# Designing a minibinder against an EthD domain protein

The target is an EthD domain-containing protein from Actinomycetes.

Target sequence: MHKLLVLYPHPTDPEAFKAHYEGTHLPLAAKLPGMLDHRYTFEVHAEPESPYFALFEADFPDAATMAAALASPEGQAVQADVPNYATGGAVVLDYPVLTR

Starting minibinder, 82 residues: SRRLRRLLRERLEGEGYSVEFQGSHNAVVEAGDRRFMAMFYRLDEDSVLVNVWAYRKSDDPEVRRVARKIAEAVREAFRRAQ

Predicted starting complex, target first:
Amino acid sequence: MHKLLVLYPHPTDPEAFKAHYEGTHLPLAAKLPGMLDHRYTFEVHAEPESPYFALFEADFPDAATMAAALASPEGQAVQADVPNYATGGAVVLDYPVLTR
Amino acid sequence: SRRLRRLLRERLEGEGYSVEFQGSHNAVVEAGDRRFMAMFYRLDEDSVLVNVWAYRKSDDPEVRRVARKIAEAVREAFRRAQ
């Protein structure tokens, strides 16, 4: 299991972010080849306050499947759409999932 | 890596750009009054996927030229950081 995690710092217009994200970006992300599941939130809690407005997670069988997804036309479309809503930027991370 | 970040920063600042890393796979690059997202992902030991685009879409050929220059800088930094 390999996970993609995207953390979004606070955008200049949170309502515009949510509208574009759910109306345009998530439909694009849903087309990623080989993705097992995905989820998101607009409520990221931390003390004294969260540096992040939103979070996205996607599960892949392995790192190679994730790399192929990101390199695909679908992955390129997802990446190209990020600037349309992420005025605070994006932090993109990936890691193997370890279980005990 | 620290080496990758240092090499990329040096290359871009030498062009008069500024760079802010926002994770291991992306950076914001500012060139004049334009902002670019650079996303990069190592596919294997010898190759890297690089995508660079302006935050505001534009038909200006200069925007495309700057995006290509940033992408070349990323690829070079990856090669040198090994």

The site on the target spans a helical surface (A67, L70, A71, Q76, Q79, A80 and V82 to N84), loops (P9 and A86 to A90) and a strand (V91 to D94). Every structure and outcome here is computed, and nothing is measured. Each mutant is compared with the parent sequence, meaning the best design so far. Mutations always refer to the binder.

## 1. L43→F/N51→V

Problem: What happens with L43→F/N51→V, on strands 3 and 4?

Solution: The mutant comes out behind in the prediction. In the parent, L43 rests against target A67 and N51 hydrogen-bonds to target Q79. Valine's side chain cannot make that bond, but the mutant cannot be placed reliably, so neither mutation can be singled out.

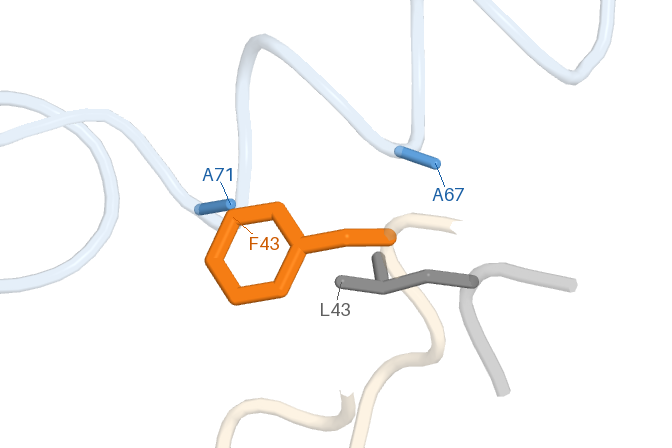
L43→F beside target A67 and A71, with the old side chain gray, the new one orange and target residues blue. Each close-up shows one of several predicted models, with close polar atoms joined by dashes; some don't hold up in repeat predictions, and the text doesn't count them.

## 2. H25→N

Problem: How does the loop mutation H25→N fare?

Solution: It is predicted to be tolerated, with no gain, so the parent stays. H25 lies against target V92 and L93 and hydrogen-bonds to target D94. Asparagine gives up L93 but bonds to both the side chain and backbone of D94, while binder residues 24 and 25 gain backbone bonds with target V92. Extra hydrogen bonds need not pay, since they replace bonds to water.

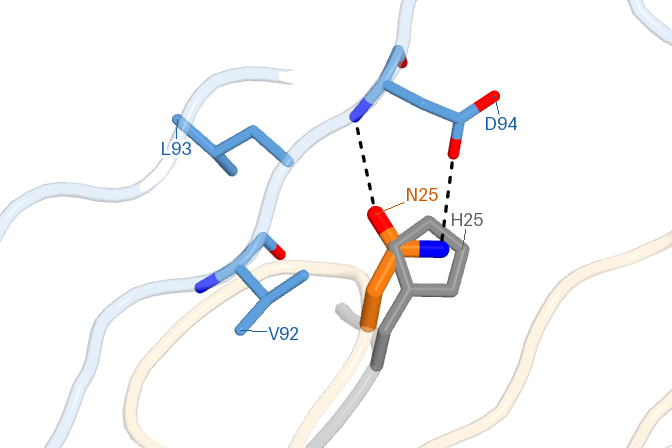
H25→N with target V92, L93 and D94.

## 3. H25→Y

Problem: What about a larger ring there, H25→Y?

Solution: The modelled interaction is about unchanged, and histidine stays. Tyrosine keeps the contact with target V92 and the hydrogen bond to D94, leaning on D94 in place of L93. Binder S24 again gains a backbone bond with target V92. All three residues tried bond to target D94, which may make them interchangeable.

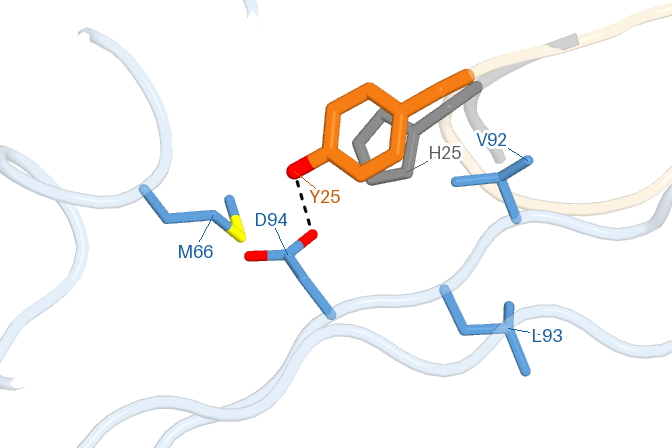
H25→Y with target M66, V92, L93 and D94.

## 4. R35→W/M39→V

Problem: What does R35→W/M39→V do on strand 3?

Solution: The pair is predicted to be damaging. In the parent, R35 grazes target T87 and M39 lies against target Q79. Valine may lack methionine's reach, or tryptophan may fit poorly by the target loop, but there is no trustworthy mutant pose to check.

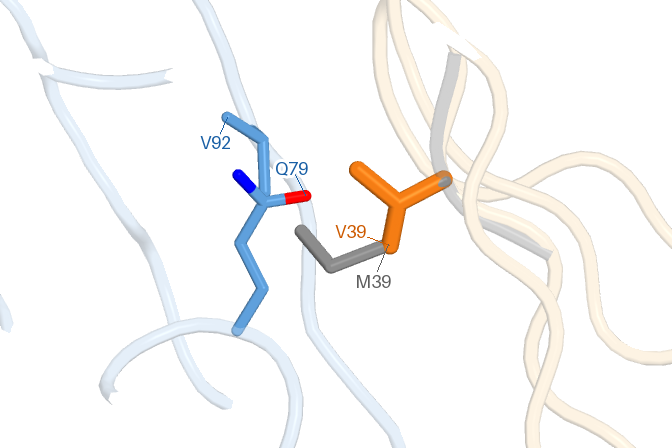
M39→V, overlaid on the parent's pose, with target Q79 and V92.

## 5. N26→W

Problem: What follows from N26→W on strand 2?

Solution: The modelled interaction gets weaker. N26 hydrogen-bonds to the target backbone at A90 and V92. A bulky indole probably cannot stand in for that compact amide, although the mutant's placement is too uncertain to show its contacts.

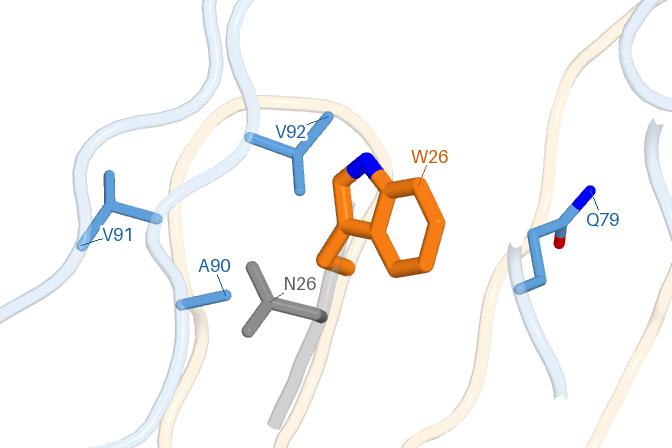
N26→W with target Q79, A90, V91 and V92.

## 6. Y41→F/W53→Y

Problem: How do the aromatic exchanges Y41→F/W53→Y, on strands 3 and 4, compare with the parent?

Solution: The modelled interface improves greatly, and this mutant becomes the parent sequence. Y41 touches target L70, whereas F41 meets both L70 and V92. Y53 keeps tryptophan's contacts with target Q79, A80 and P83. Binder Q22 gains contact with target A90 and hydrogen bonds to the backbone of G88 and V92, while binder N26 loses its bond to target V92.

Removing a hydroxyl plausibly suits the nonpolar patch, and a smaller ring at 53 may let the binder settle differently. The two contributions cannot be separated.

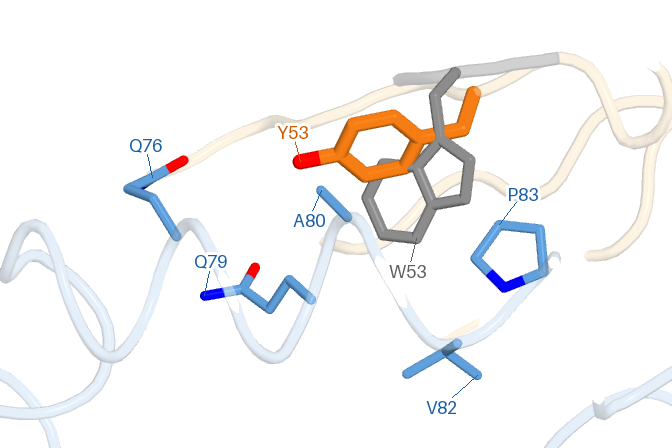
W53→Y with target Q76, Q79, A80, V82 and P83.

## 7. L49→W/K57→E

Problem: What is the effect of L49→W/K57→E, on strand 4 and the following loop?

Solution: The mutant comes out far behind in the prediction. L49 rests on target L70, while tryptophan meets A71 instead. Glutamate loses K57's faint contact with target N84, and binder Y55 loses its hydrogen bond to the target backbone at A86. The large ring may shift the binder, but the charge reversal could also contribute.

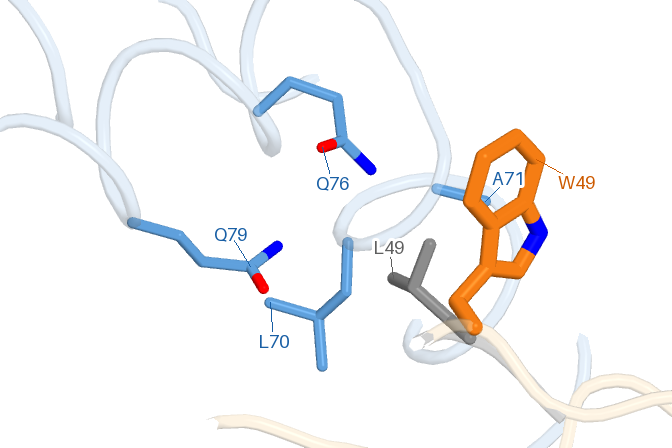
L49→W with target L70, A71, Q76 and Q79.

## 8. N26→A

Problem: What if strand 2 carries the smaller side chain of N26→A?

Solution: The modelled interaction gets much weaker. Alanine still touches target V92 but loses the hydrogen bond to the backbone of A90. Binder Q22 and Y55 also lose their bonds to target G88 and A86, respectively. The amide may help hold the binder against this target loop.

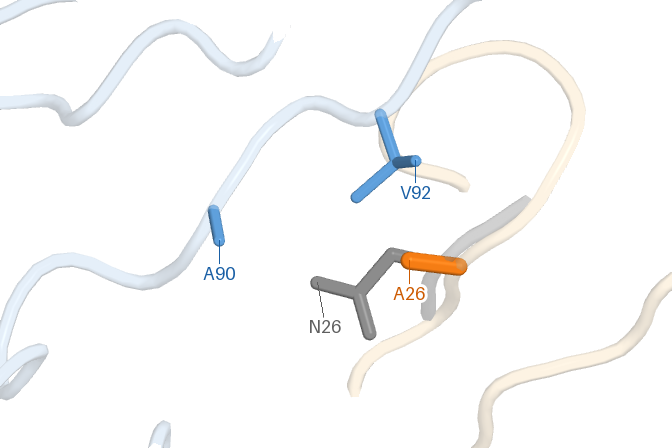
N26→A with target A90 and V92.

## 9. Y55→A/K57→E

Problem: How does the loop after strand 4 respond to Y55→A/K57→E?

Solution: The modelled interface deteriorates. Y55 touches target P83 and T87 and bonds to the backbone of A86, whereas alanine keeps only P83. E57 again lacks a lasting contact. Other contacts shift, including a new backbone bond from binder R56 to target N84, without making up the difference. Losing tyrosine's reach is a plausible cause, though K57→E is not isolated.

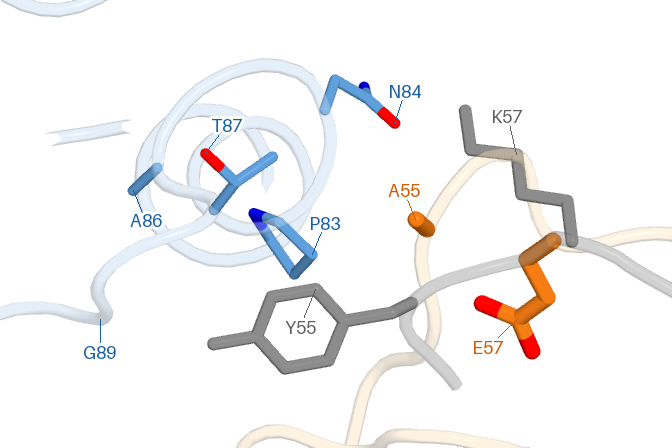
Y55→A/K57→E with target P83, N84, A86, T87 and G89.

## 10. Q22→P/L43→I

Problem: Where does Q22→P/L43→I, on strands 1 and 3, leave the design?

Solution: It is predicted to be severely damaging. Q22 runs along target G88 to V92, hydrogen-bonding to their backbone, while proline retains only contact with V91. Proline has neither a side-chain amide nor a backbone NH, so it seems ill suited to this role. Isoleucine at 43 keeps target A71 but loses A67, which may add to the cost.

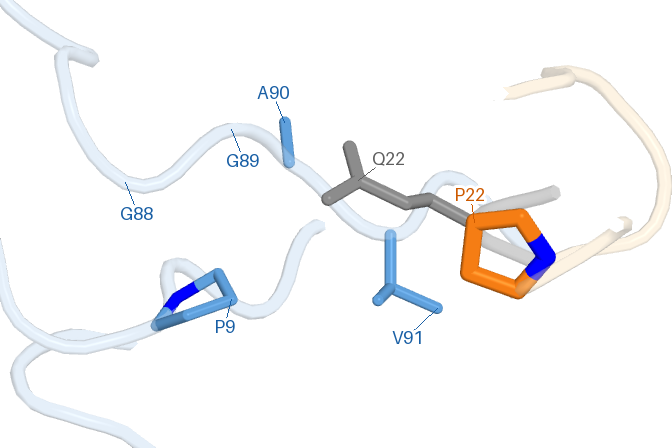
Q22→P with target P9 and G88 to V91.

## 11. V28→I

Problem: What does V28→I, adding one carbon on strand 2, do?

Solution: It comes out ahead in the prediction and joins the parent sequence. Valine and isoleucine both only brush target G89, so the contacts do not explain the gain.

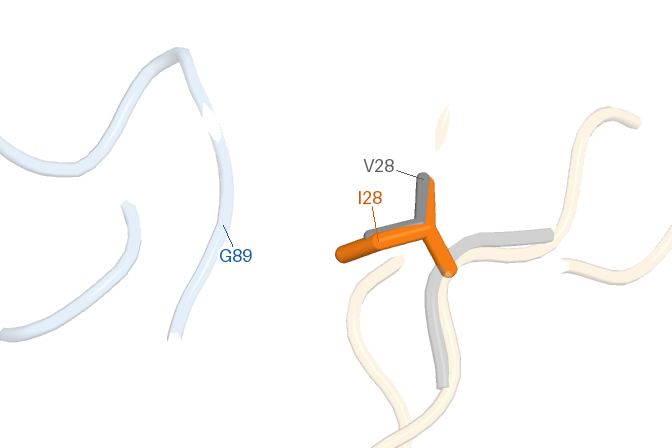
V28→I with target G89.

## 12. M39→F/L49→S

Problem: What results from M39→F/L49→S, on strands 3 and 4?

Solution: The pair is predicted to be tolerated, but offers no advantage and is not kept. Phenylalanine preserves methionine's contacts with target Q79 and V82. Serine leaves target L70 and only skims A71. Elsewhere, binder Q22 and H25 lose backbone bonds with target V92, while binder N26 and K57 gain bonds to the target backbone. The mutations may each be neutral, or they may cancel.

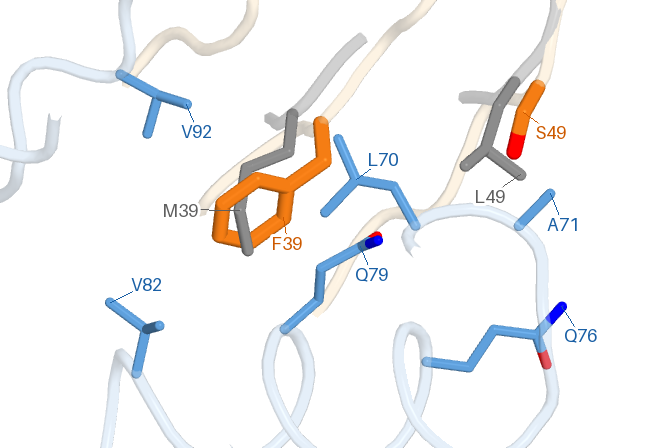
M39→F/L49→S with target L70, A71, Q76, Q79, V82 and V92.

## 13. N26→A

Problem: How does N26→A fare with I28 now on the same strand?

Solution: The modelled interface again deteriorates sharply. Contact with target V92 survives and the bond to the backbone of A90 disappears. This time nothing is lost elsewhere, which supports the inference that the asparagine side chain itself matters.

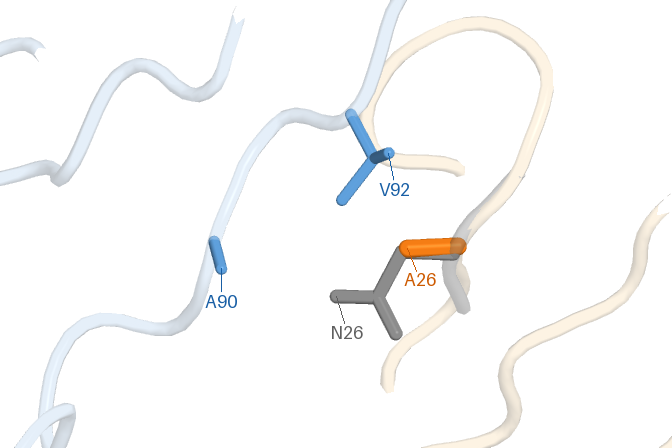
N26→A beside target A90 and V92.

## 14. S47→R

Problem: What does a positive charge from S47→R bring to strand 4?

Solution: The prediction is about level, and serine stays. Neither residue makes lasting contact with the target, so the charge presumably finds no partner there.

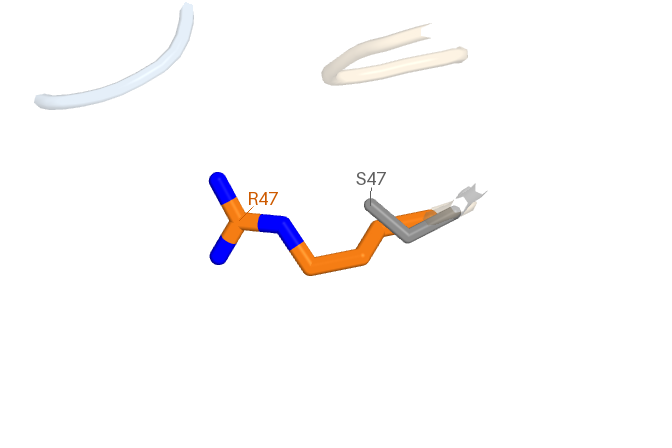
S47→R, with no target residue near enough to draw.

## 15. N26→Q/N51→S

Problem: How do the polar exchanges N26→Q/N51→S, on strands 2 and 4, turn out?

Solution: The modelled interaction gets far weaker. Yet glutamine keeps the bond to the target backbone at A90 and the contact with V92, adding packing against A90, and serine still bonds to target Q79. The contacts leave this result unexplained. Altered side-chain lengths might preserve the bonds at a cost in geometry, at either position.

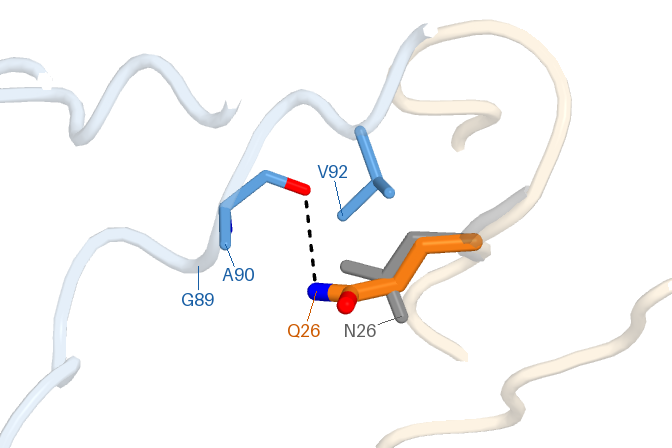
N26→Q with target G89, A90 and V92.

## 16. N51→Y

Problem: What happens when N51→Y puts a ring on strand 4?

Solution: The mutation is predicted to be damaging. Tyrosine trades the hydrogen bond to target Q79 for one to the backbone of L70, and lies against Q76 and Q79. Binder L49 gains target A71, but binder L43 loses it and binder Y53 loses target P83. The ring may make its contacts at its neighbours' expense.

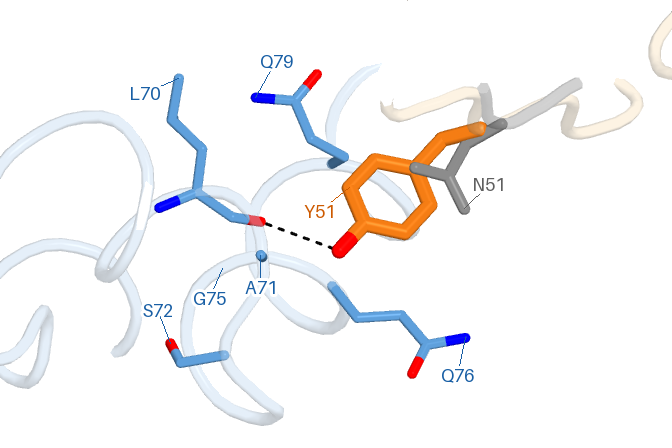
N51→Y with target L70, A71, S72, G75, Q76 and Q79.

## 17. G23→S/L49→F

Problem: What comes of G23→S/L49→F, in the loop after strand 1 and on strand 4?

Solution: The mutant falls far behind in the prediction. Where glycine only grazes the target strand, serine presses on V91 and V92 and bonds to the latter's backbone. Phenylalanine adds target A71 and Q76 to leucine's contact with L70. However, binder Q22 and S24 lose their backbone bonds with target V92. Added bulk at either position may disturb that pairing.

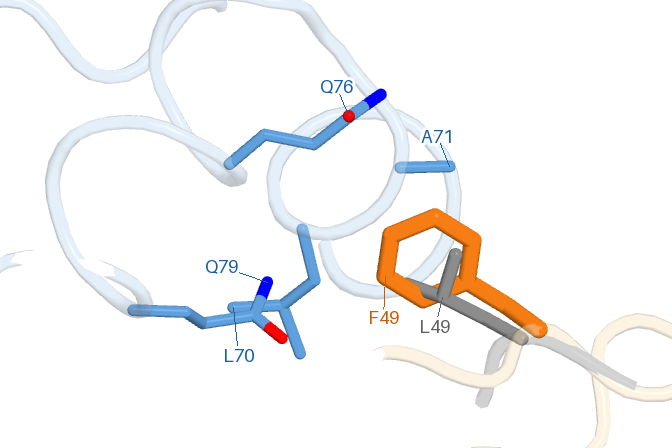
L49→F with target L70, A71, Q76 and Q79.

## What this target wants

The best design carries V28→I/Y41→F/W53→Y. It comes out far ahead of the start in the prediction, with a confidently modelled interface.

Final sequence: SRRLRRLLRERLEGEGYSVEFQGSHNAIVEAGDRRFMAMFFRLDEDSVLVNVYAYRKSDDPEVRRVARKIAEAVREAFRRAQ

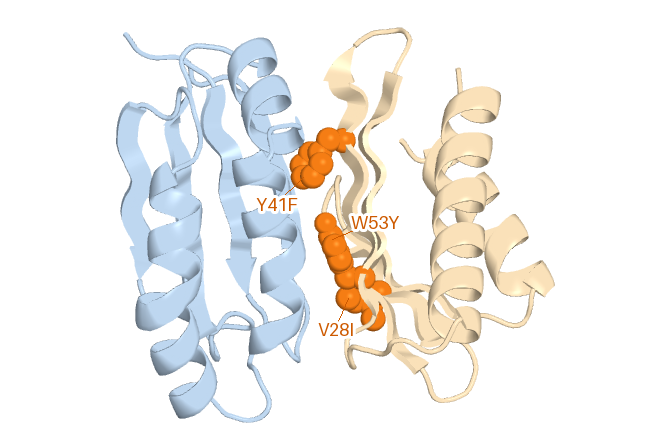
The final complex, with the target pale blue, the binder pale orange and side chains that differ from the start as orange spheres.

Along the target's loop and strand, the predictions favor hydrogen bonds to the backbone. Binder Q22, S24 and H25 pair with target V92, while binder Q22 and N26 bond to target A90. Asparagine is preferred at binder position 26, whereas position 25 accepts histidine, asparagine or tyrosine, each bonding to target D94. Binder R35 and Y55 reach the target backbone at T87 and A86.

On the helical surface, the predictions favor nonpolar and aromatic packing from binder M37, M39, L43 and L49, with F41 and Y53 supported as a pair. Among them, the compact, polar N51 serves target Q79. Isoleucine is favored over valine at binder position 28, for no evident reason.

The predictions argue against replacing binder N26 or putting tyrosine at 51. With less certainty, because these mutations come in pairs, they also disfavor proline at 22, serine at 23, large rings at 49 and alanine at 55. Overall, they favor preserving the fit along the target backbone over adding bulk to collect more contacts.